The target is the IIA subunit of a PTS sugar transporter from Pectinatus, or possibly one domain of it. Its site combines a hydrophobic patch with polar loops and charged side chains. The starting binder, a 69-residue miniprotein, met it with two helices and the loop between them.

Target sequence: MIYKKNFTSSVNIFMGLKSVDKVTAITQAGRYLVDGGFVKFDYIDSMVQRENLRSTYIGKGIAISHGMPGSEVFVHKTGICILQFPEGVDYEREKAYLVIGLAINPNDNNIFFSKLSDISEDSMLLKKLFITNDKHFFYSMFGQNFREKMK

Starting binder: NEAIKKEGEKDIKYFIKIMGKDKGSDSQISLLKKIVKYFVNKQVKDKKEREKMLKELNELIEELRKEAQ

In silico complex, binder last:
Amino acid sequence: MIYKKNFTSSVNIFMGLKSVDKVTAITQAGRYLVDGGFVKFDYIDSMVQRENLRSTYIGKGIAISHGMPGSEVFVHKTGICILQFPEGVDYEREKAYLVIGLAINPNDNNIFFSKLSDISEDSMLLKKLFITNDKHFFYSMFGQNFREKMK
Amino acid sequence: NEAIKKEGEKDIKYFIKIMGKDKGSDSQISLLKKIVKYFVNKQVKDKKEREKMLKELNELIEELRKEAQ
């Protein structure tokens, strides 16, 4: 019998982070995925390998950090960790203000990509997300309710 | 250019796989096409080659969208 420690959401947001190098940011995202029970430790290394192969930066200040092909075996359950770096993380000649650690169980239904698509089409909304301290606002953009904090 | 296209195909397959039960919704496919466009524009400088590669990769996206449903 194993009870989760108050993890009620697959989306976890870490705001106001100090800029670090790219590999440190990806490792931090992976560690949050491990700590949340979403992935095995092995997934962290896979995420770093994936970035080294070819960048996971998708433009507009966003990187979607995920593992190498076949790393689904390391995923226990769907988890998404969104790391906000208001000053940016260098991705070669670009900056990522959101580094998103993505662990998806392929059998799960999720709305992450739909929400991200909507957000990415609104440049003013993106700029706000890069610098905001408002967790309720941030969670609402991904179809989540931050008020899910217990009683 | 063929190596670049192969890498783009791998990215497409990954993102299609992780779209979940609503696989291939218009929003998800729109985002995937933008991701692929960013990748190709970064890797391929010749305009004609970019257009050809984007056409081929977008066709693969539509093919895999149908298979995922």

All structures were predicted, and the binding rankings were computed from them, not measured. Each candidate was made from the best design so far, the current lead, and compared with it.

The first candidate combined I18V and D22M. In the binder's first helix, Ile18 lay against the target's Ile104 and made a backbone hydrogen bond with its Asn110, while the loop residue Asp22 made one with target Asn109. The candidate ranked far worse, with no reliable placement on the target. Valine offers less hydrophobic reach and methionine lacks aspartate's carboxylate, so either could have loosened this region.

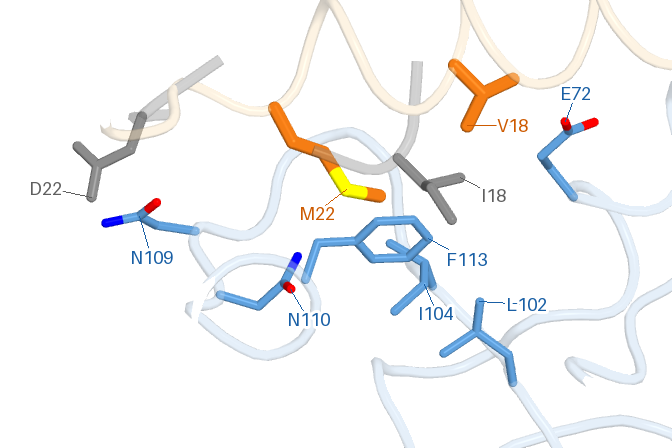
I18V and D22M on the earlier pose near target Ile104, Asn109 and Asn110, with old side chains gray, new ones orange and target residues blue. Each close-up shows one of several predicted models, with close polar atoms joined by dashes; the discussion ignores those that don't recur across predictions.

D11S and K17R altered two charges on the first helix. Asp11 formed salt bridges with the target's Arg50 and Arg54, while Lys17 paired with target Glu72 and touched Pro106. The ranking fell sharply, and the binding mode was uncertain. Arginine preserves the charge at position 17, making the loss of Asp11's charge the likelier cause.

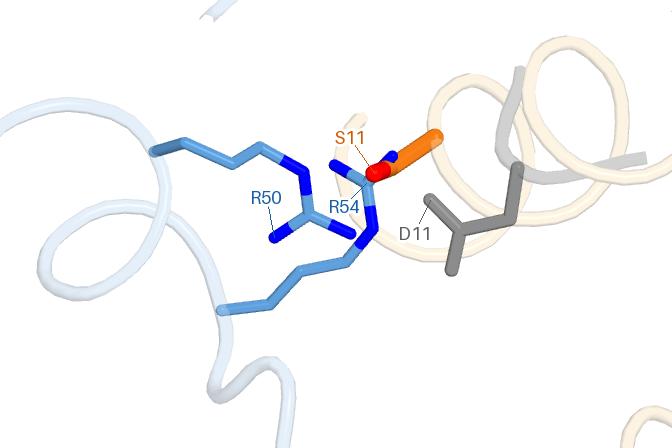
D11S on the earlier pose, beside target Arg50 and Arg54.

Next came E7V, S27G and L31F. Glu7 formed a salt bridge with target Arg54. On the second helix, Ser27 contacted the target's Ser114 and Ser117, and Leu31 its Phe113, Leu116 and Ser117. This candidate ranked worse. Val7 touched target Leu53 and Arg54 without a salt bridge, Gly27 only grazed Ser117, and Phe31 reached Ile58 and Ser120 but left Leu116. The extra bulk perhaps failed to repay the lost polar contacts.

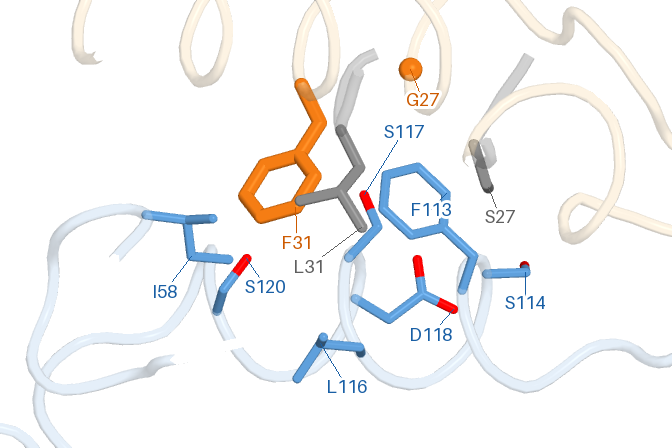
L31F and S27G near target Ile58, Phe113, Leu116 and Ser117.

K17F replaced the lysine paired with target Glu72, and F39Y added a hydroxyl to a second-helix ring resting on target Arg54. A far worse ranking followed, without a dependable model of the complex. Putting a hydrophobic ring beside a glutamate was the more drastic change, though neither replacement was tested alone.

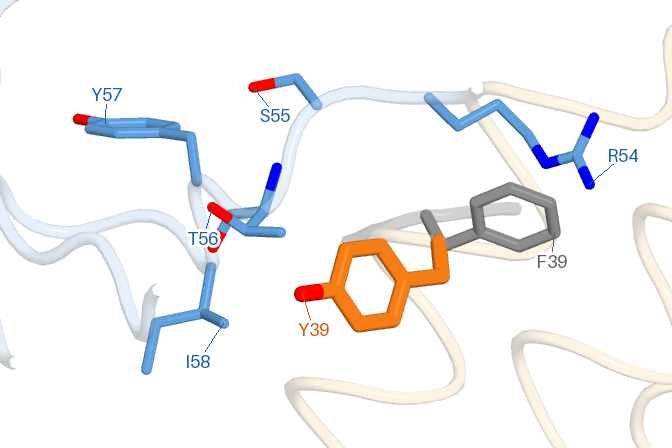
F39Y near target Arg54, Ser55 and Tyr57.

S30K and K34Q moved a positive charge one turn along the second helix. Ser30 had only brushed the target's Ser117 and Glu121, while Lys34 formed a salt bridge with Glu121. The pair ranked better and became the current lead. Lys30 took over the salt bridge, and Gln34 lay against target Lys60. The arrangement plausibly kept the favorable pairing while removing a positive charge near that lysine.

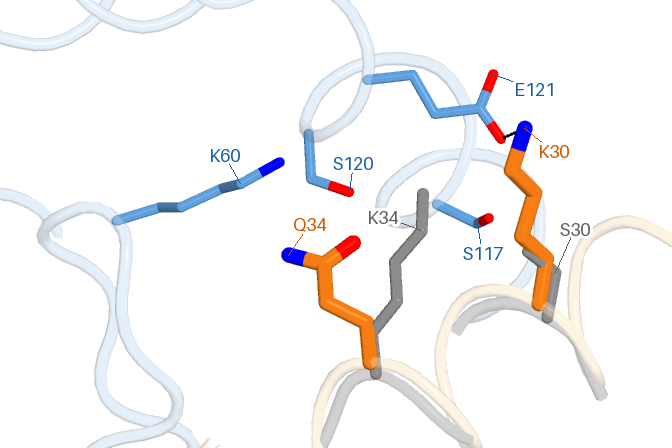
K34Q and S30K with target Lys60 and Glu121.

Q28A and Y38V shortened two side chains on the same helix. Gln28 contacted the target's Phe113 and Ser114, while Tyr38 covered its Tyr57, Ile58 and Gly59 and hydrogen-bonded to Glu94. This candidate also ranked better, and both replacements were kept. Ala28 still touched target Phe113, and Val38 retained Tyr57 and Ile58. Elsewhere, the binder's Phe15, Ile18 and Asp22 gained contacts with target His66, Phe113 and Ile111, respectively, although others disappeared, including Lys17's salt bridge. Smaller side chains may have let the binder settle more comfortably.

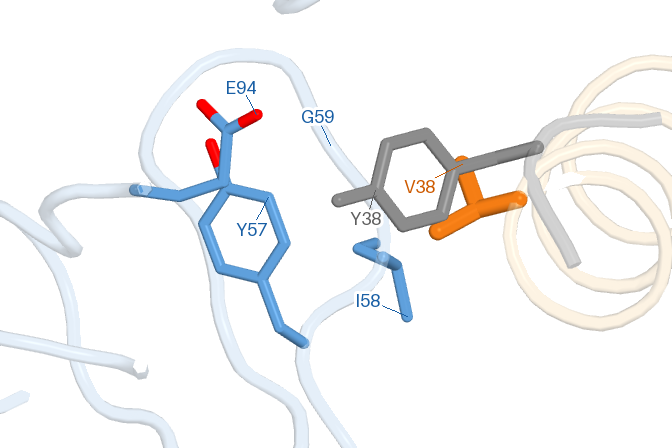
Y38V beside target Tyr57, Ile58 and Glu94.

F39Y returned alongside K42R. Phe39 rested on target Arg54, and Lys42, farther along the second helix, paired with target Glu92. The ranking was essentially unchanged, so the current lead stayed. Tyr39 kept its contact, and Arg42 kept the salt bridge while adding interactions with the target's Ser55, Tyr57 and Tyr91, to no evident benefit. The tolerance of Tyr39 pointed toward K17F as the earlier liability.

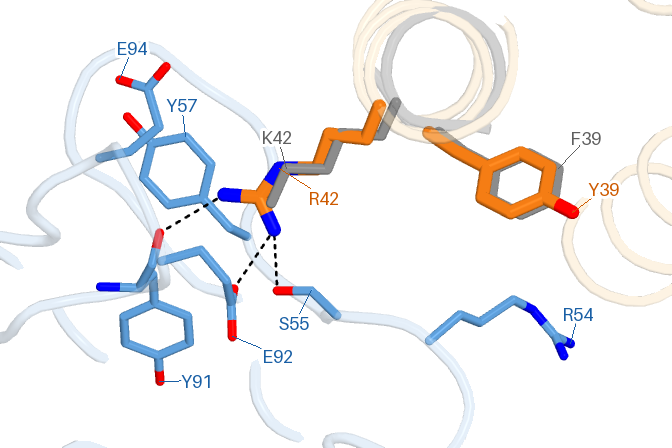
K42R and F39Y near target Arg54, Ser55, Tyr57 and Glu92.

D11R reversed the charge facing the target's Arg50 and Arg54, while Q34L replaced a glutamine that now only skimmed target Ile58. The result ranked far worse. Leu34 touched target Lys60, Arg11 sat close to Arg54, and the binder's Ile18 lost its backbone hydrogen bond. Repulsion in place of two salt bridges was the likely cause, consistent with the candidate carrying D11S.

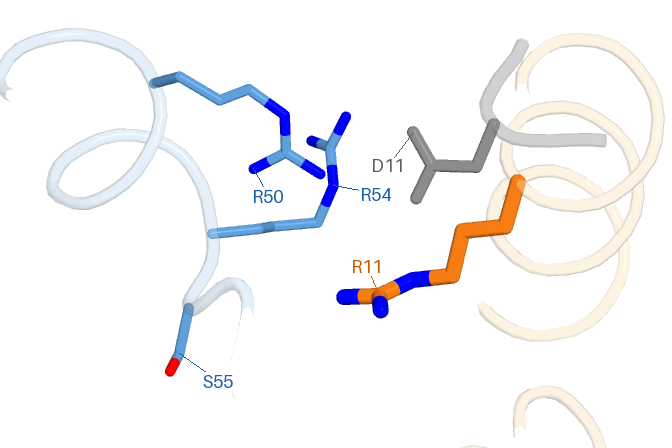
D11R with target Arg50 and Arg54.

F15Y and I35N added polarity to both helices. Phe15 lay against the target's His66 and Phe113, and Ile35 against its Ile58. This candidate ranked far worse and could not be placed with confidence. Asparagine is a poor partner for isoleucine and a weak helix former, so I35N was the stronger suspect.

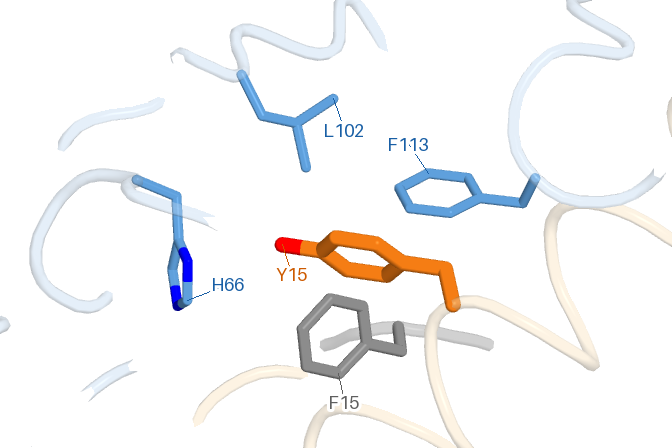
F15Y near target His66, Leu102 and Phe113.

Y14F removed the hydroxyl from a first-helix ring touching target His66, and L31D put a charge where leucine met the target's Phe113, Leu116 and Ser117. The ranking again dropped steeply, and no trustworthy pose emerged. Burying a carboxylate against hydrophobic side chains is costly, which probably mattered more than the missing hydroxyl.

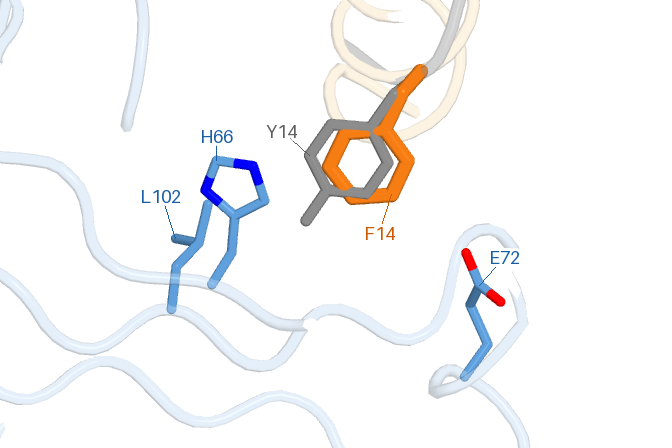
Y14F on the earlier pose, near target His66 and Glu72.

A28P and Q34R changed the alanine on target Phe113 and the glutamine at the edge of target Ile58. Together they ranked far worse. Pro28 only grazed the target's Phe113 and Ser114, Arg34 found no lasting partner, and the binder's Asp22 lost its contacts with target Ile111 and Ser114. Proline may have distorted the start of the second helix and the adjoining loop.

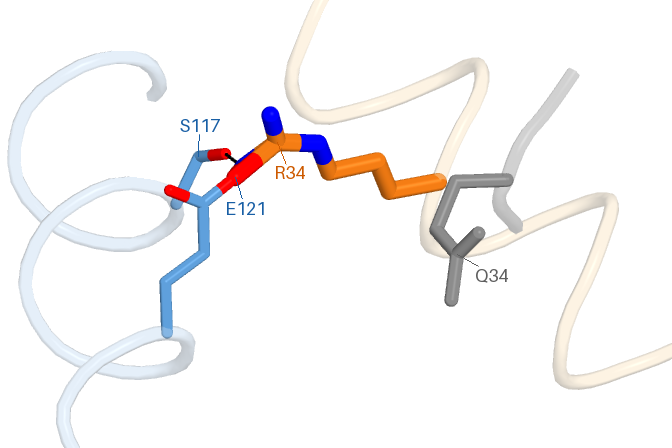
Q34R near target Ser117 and Glu121, with the old binder laid onto the new pose.

Another candidate carried Y14D, M19L and D22Y. Tyr14 touched target His66, and Met19, on the first helix, touched Phe113. Asp22 nestled against the target's Asn110 and Ile111, hydrogen-bonding to the backbone of Phe113 and Ser114 and to the Ser114 side chain. The candidate ranked far worse, and its pose shifted. Asp14 paired with the target's Arg50 and Arg54 and Leu19 kept Phe113, but Tyr22 made no steady contact. A small carboxylate is well suited to accepting backbone hydrogen bonds, and losing that anchor probably contributed.

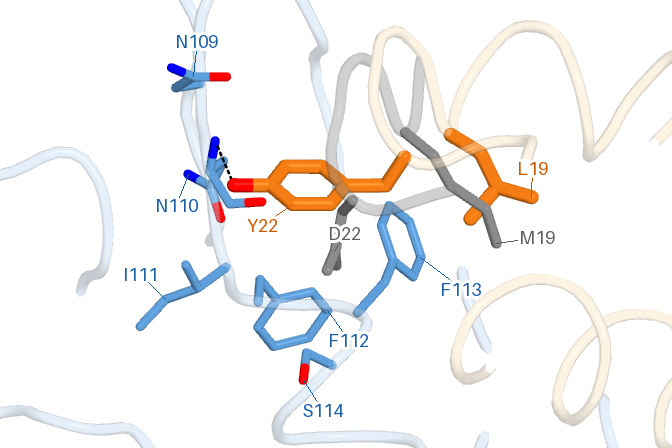
D22Y and M19L near target Asn110, Ile111, Phe113 and Ser114.

K21P changed a loop lysine lying against target Asn109, and A28L enlarged the alanine on target Phe113. The pair ranked worse. Both new residues kept those partners, but the binder's Ile18 and Asp22 lost backbone hydrogen bonds to the target. A stiffer loop or crowding at position 28 could each have displaced this segment.

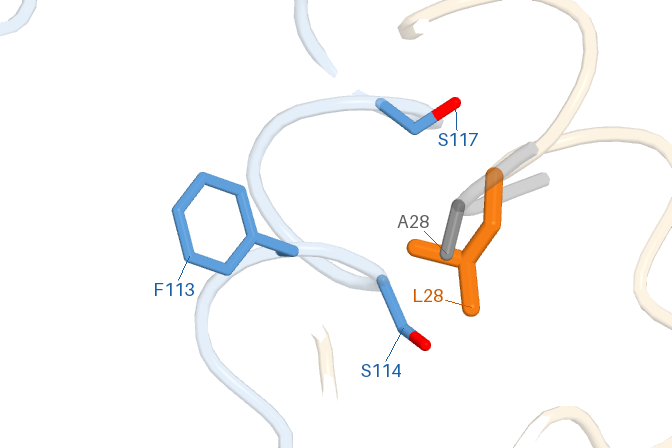
A28L beside target Phe113, Ser114 and Ser117.

Y14H, F15Y and Q43Y were then tried together. Tyr14 and Phe15 both touched target His66, Phe15 also touched Phe113, and Gln43, on the second helix, had no regular partner. This candidate ranked better and became the current lead. His14 lay against target Pro69, Tyr15 kept both contacts, and Tyr43 brushed the target's Arg54 and Ser55. The binder's Ile18 also reached target His66, suggesting improved packing, though no single replacement could be credited. Tyr15's acceptance strengthened the case against I35N.

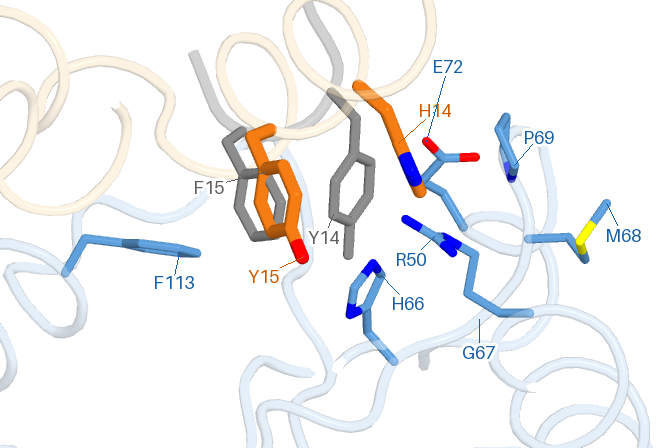
Y14H and F15Y with target His66, Pro69 and Phe113.

K17P and S27Y followed. Lys17 was again paired with target Glu72, while Ser27 contacted the target's Ser114 and hydrogen-bonded to its Ser117 and Asp118. The ranking was far worse. Pro17 had no stable contact, Tyr27 lost the Asp118 bond, and the binder's Glu7 and Phe39 no longer lay against target Arg54. Proline probably disrupted the first helix as well as removing a charge.

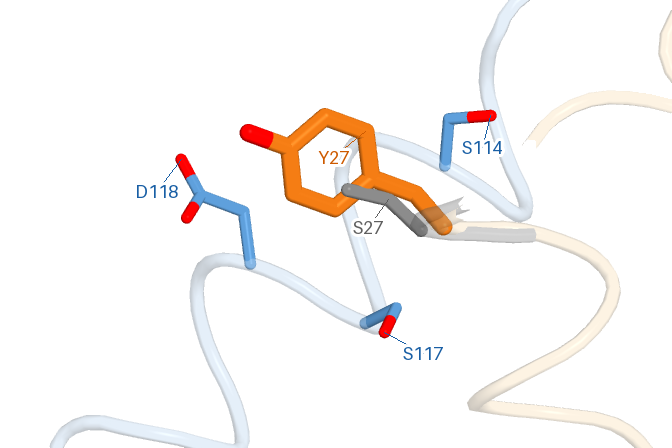
S27Y near target Ser114, Ser117 and Asp118.

E7L, H14Q and K21N replaced the glutamate paired with target Arg54, the histidine on Pro69 and a lysine now only grazing Asn109. The candidate ranked about level with the current lead and was not kept. Leu7 still touched target Arg54, and Asn21 remained peripheral. Gln14 retained target Pro69 and added hydrogen bonds to Arg50 and the Gly67 backbone, perhaps offsetting the lost salt bridge.

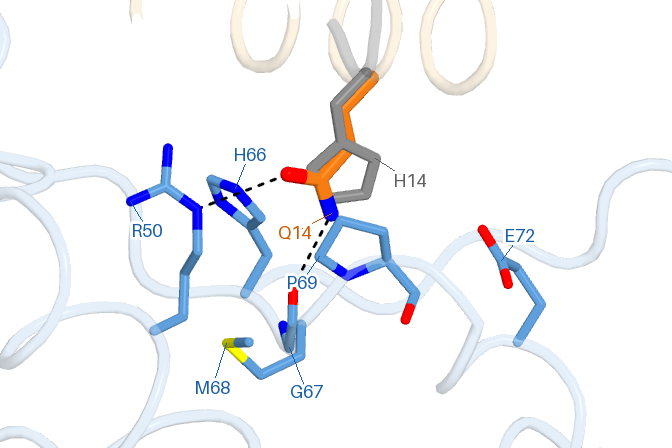
H14Q with target Arg50, Gly67 and Pro69.

S25V removed a loop hydroxyl bonded to target Ser114, and Y43A removed the ring skimming the target's Arg54 and Ser55. This pair ranked worse. Neither new residue held a contact, and although the binder's loop gained interactions elsewhere, Ile18 lost target Ile104. The missing serine hydrogen bond offered a plausible, if unproven, explanation.

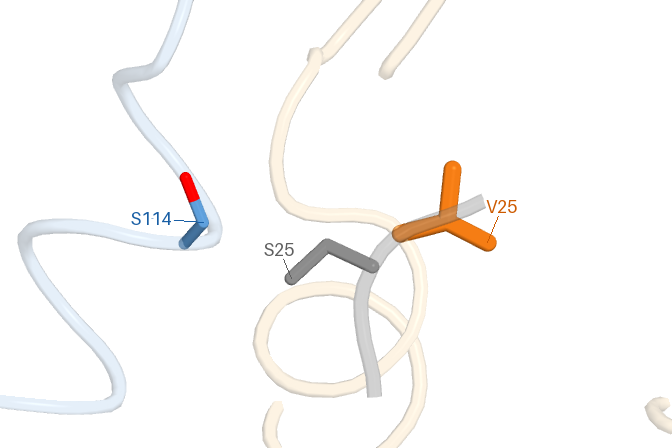
S25V beside target Ser114.

K21N and K42R were combined, replacing the lysine near target Asn109 and the one paired with target Glu92. The ranking hardly moved, and the current lead remained. Asn21 hydrogen-bonded to target Asn109, while Arg42 kept the salt bridge and touched Ser55. Both positions appeared tolerant of these polar alternatives.

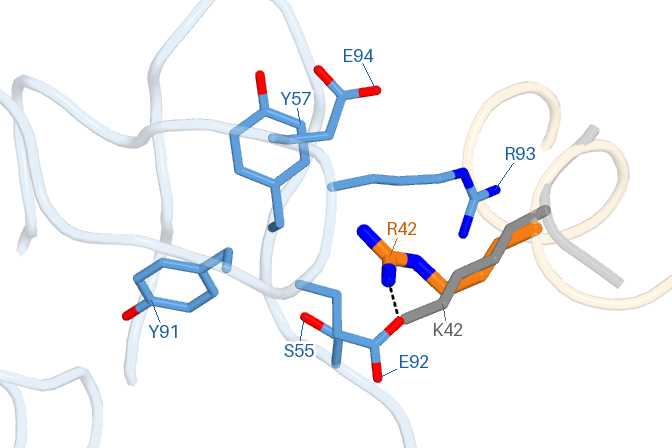
K42R near target Ser55 and Glu92.

H14D, M19A and K42M changed the residues contacting the target's Pro69, Phe113 and Glu92, respectively. The candidate ranked far worse and adopted a different pose. Asp14 paired with target Arg54, Ala19 touched Pro69, and Met42 lay against Ile58, Gly59 and Ser120. Losing hydrophobic bulk and a salt bridge may have released the original fit, although Asp14 had also accompanied the earlier shift.

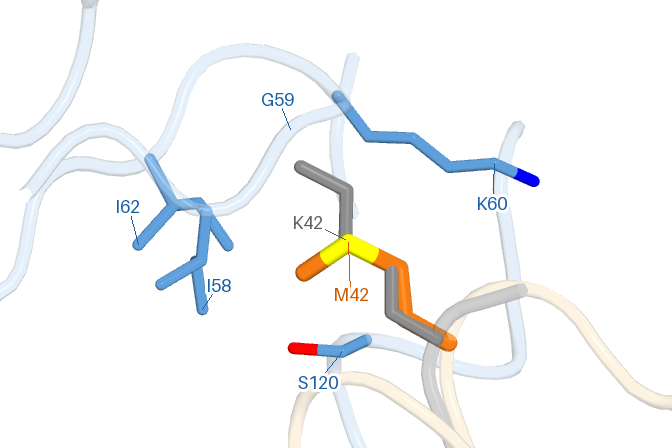
K42M near target Ile58, Gly59 and Ser120, with the old binder laid onto the new pose.

The best design overall carried S30K, K34Q, Q28A, Y38V, Y14H, F15Y and Q43Y. It ranked far better than the starting binder, with a confidently predicted interface.

Final binder: NEAIKKEGEKDIKHYIKIMGKDKGSDSAIKLLKQIVKVFVNKYVKDKKEREKMLKELNELIEELRKEAQ

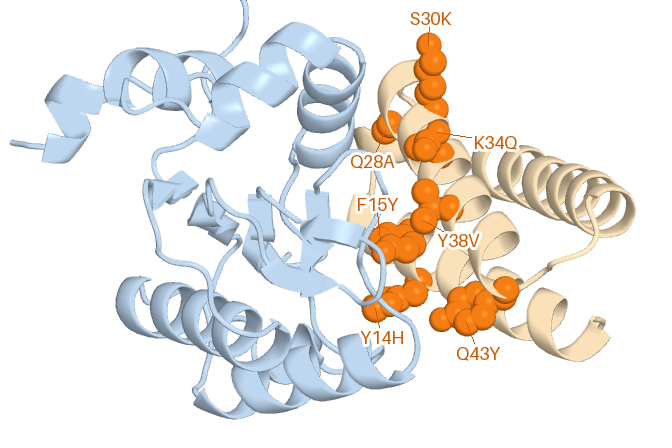
The final complex, with the target pale blue, the binder pale orange and side chains that differ from the start as orange spheres.

Because replacements always came in groups, the preferences at individual positions remained inferences. The predictions favored a hydrophobic center, with the binder's Tyr15, Ile18, Met19, a small Ala28 and Leu31 around target Phe113, and its Ile35 and Val38 on target Ile58. Around that center they favored complementary charges: Asp11 facing the target's Arg50 and Arg54, Lys17 near its Glu72, Lys30 against its Glu121, and lysine or arginine at position 42 for its Glu92. Small polar side chains, the binder's Asp22, Ser25 and Ser27, suited the target's backbone and side chains between Phe113 and Asp118. Binder position 14 accepted histidine or glutamine, 34 suited neutral glutamine, 39 took phenylalanine or tyrosine, and 7 and 21 allowed some latitude.

The predictions disfavored candidates that removed or reversed the charge at binder position 11, put aspartate at 14, made 31 or 35 polar, placed bulky hydrophobic residues at 22, or introduced proline into the helices or loop. Additional contacts alone did not reliably improve predicted binding.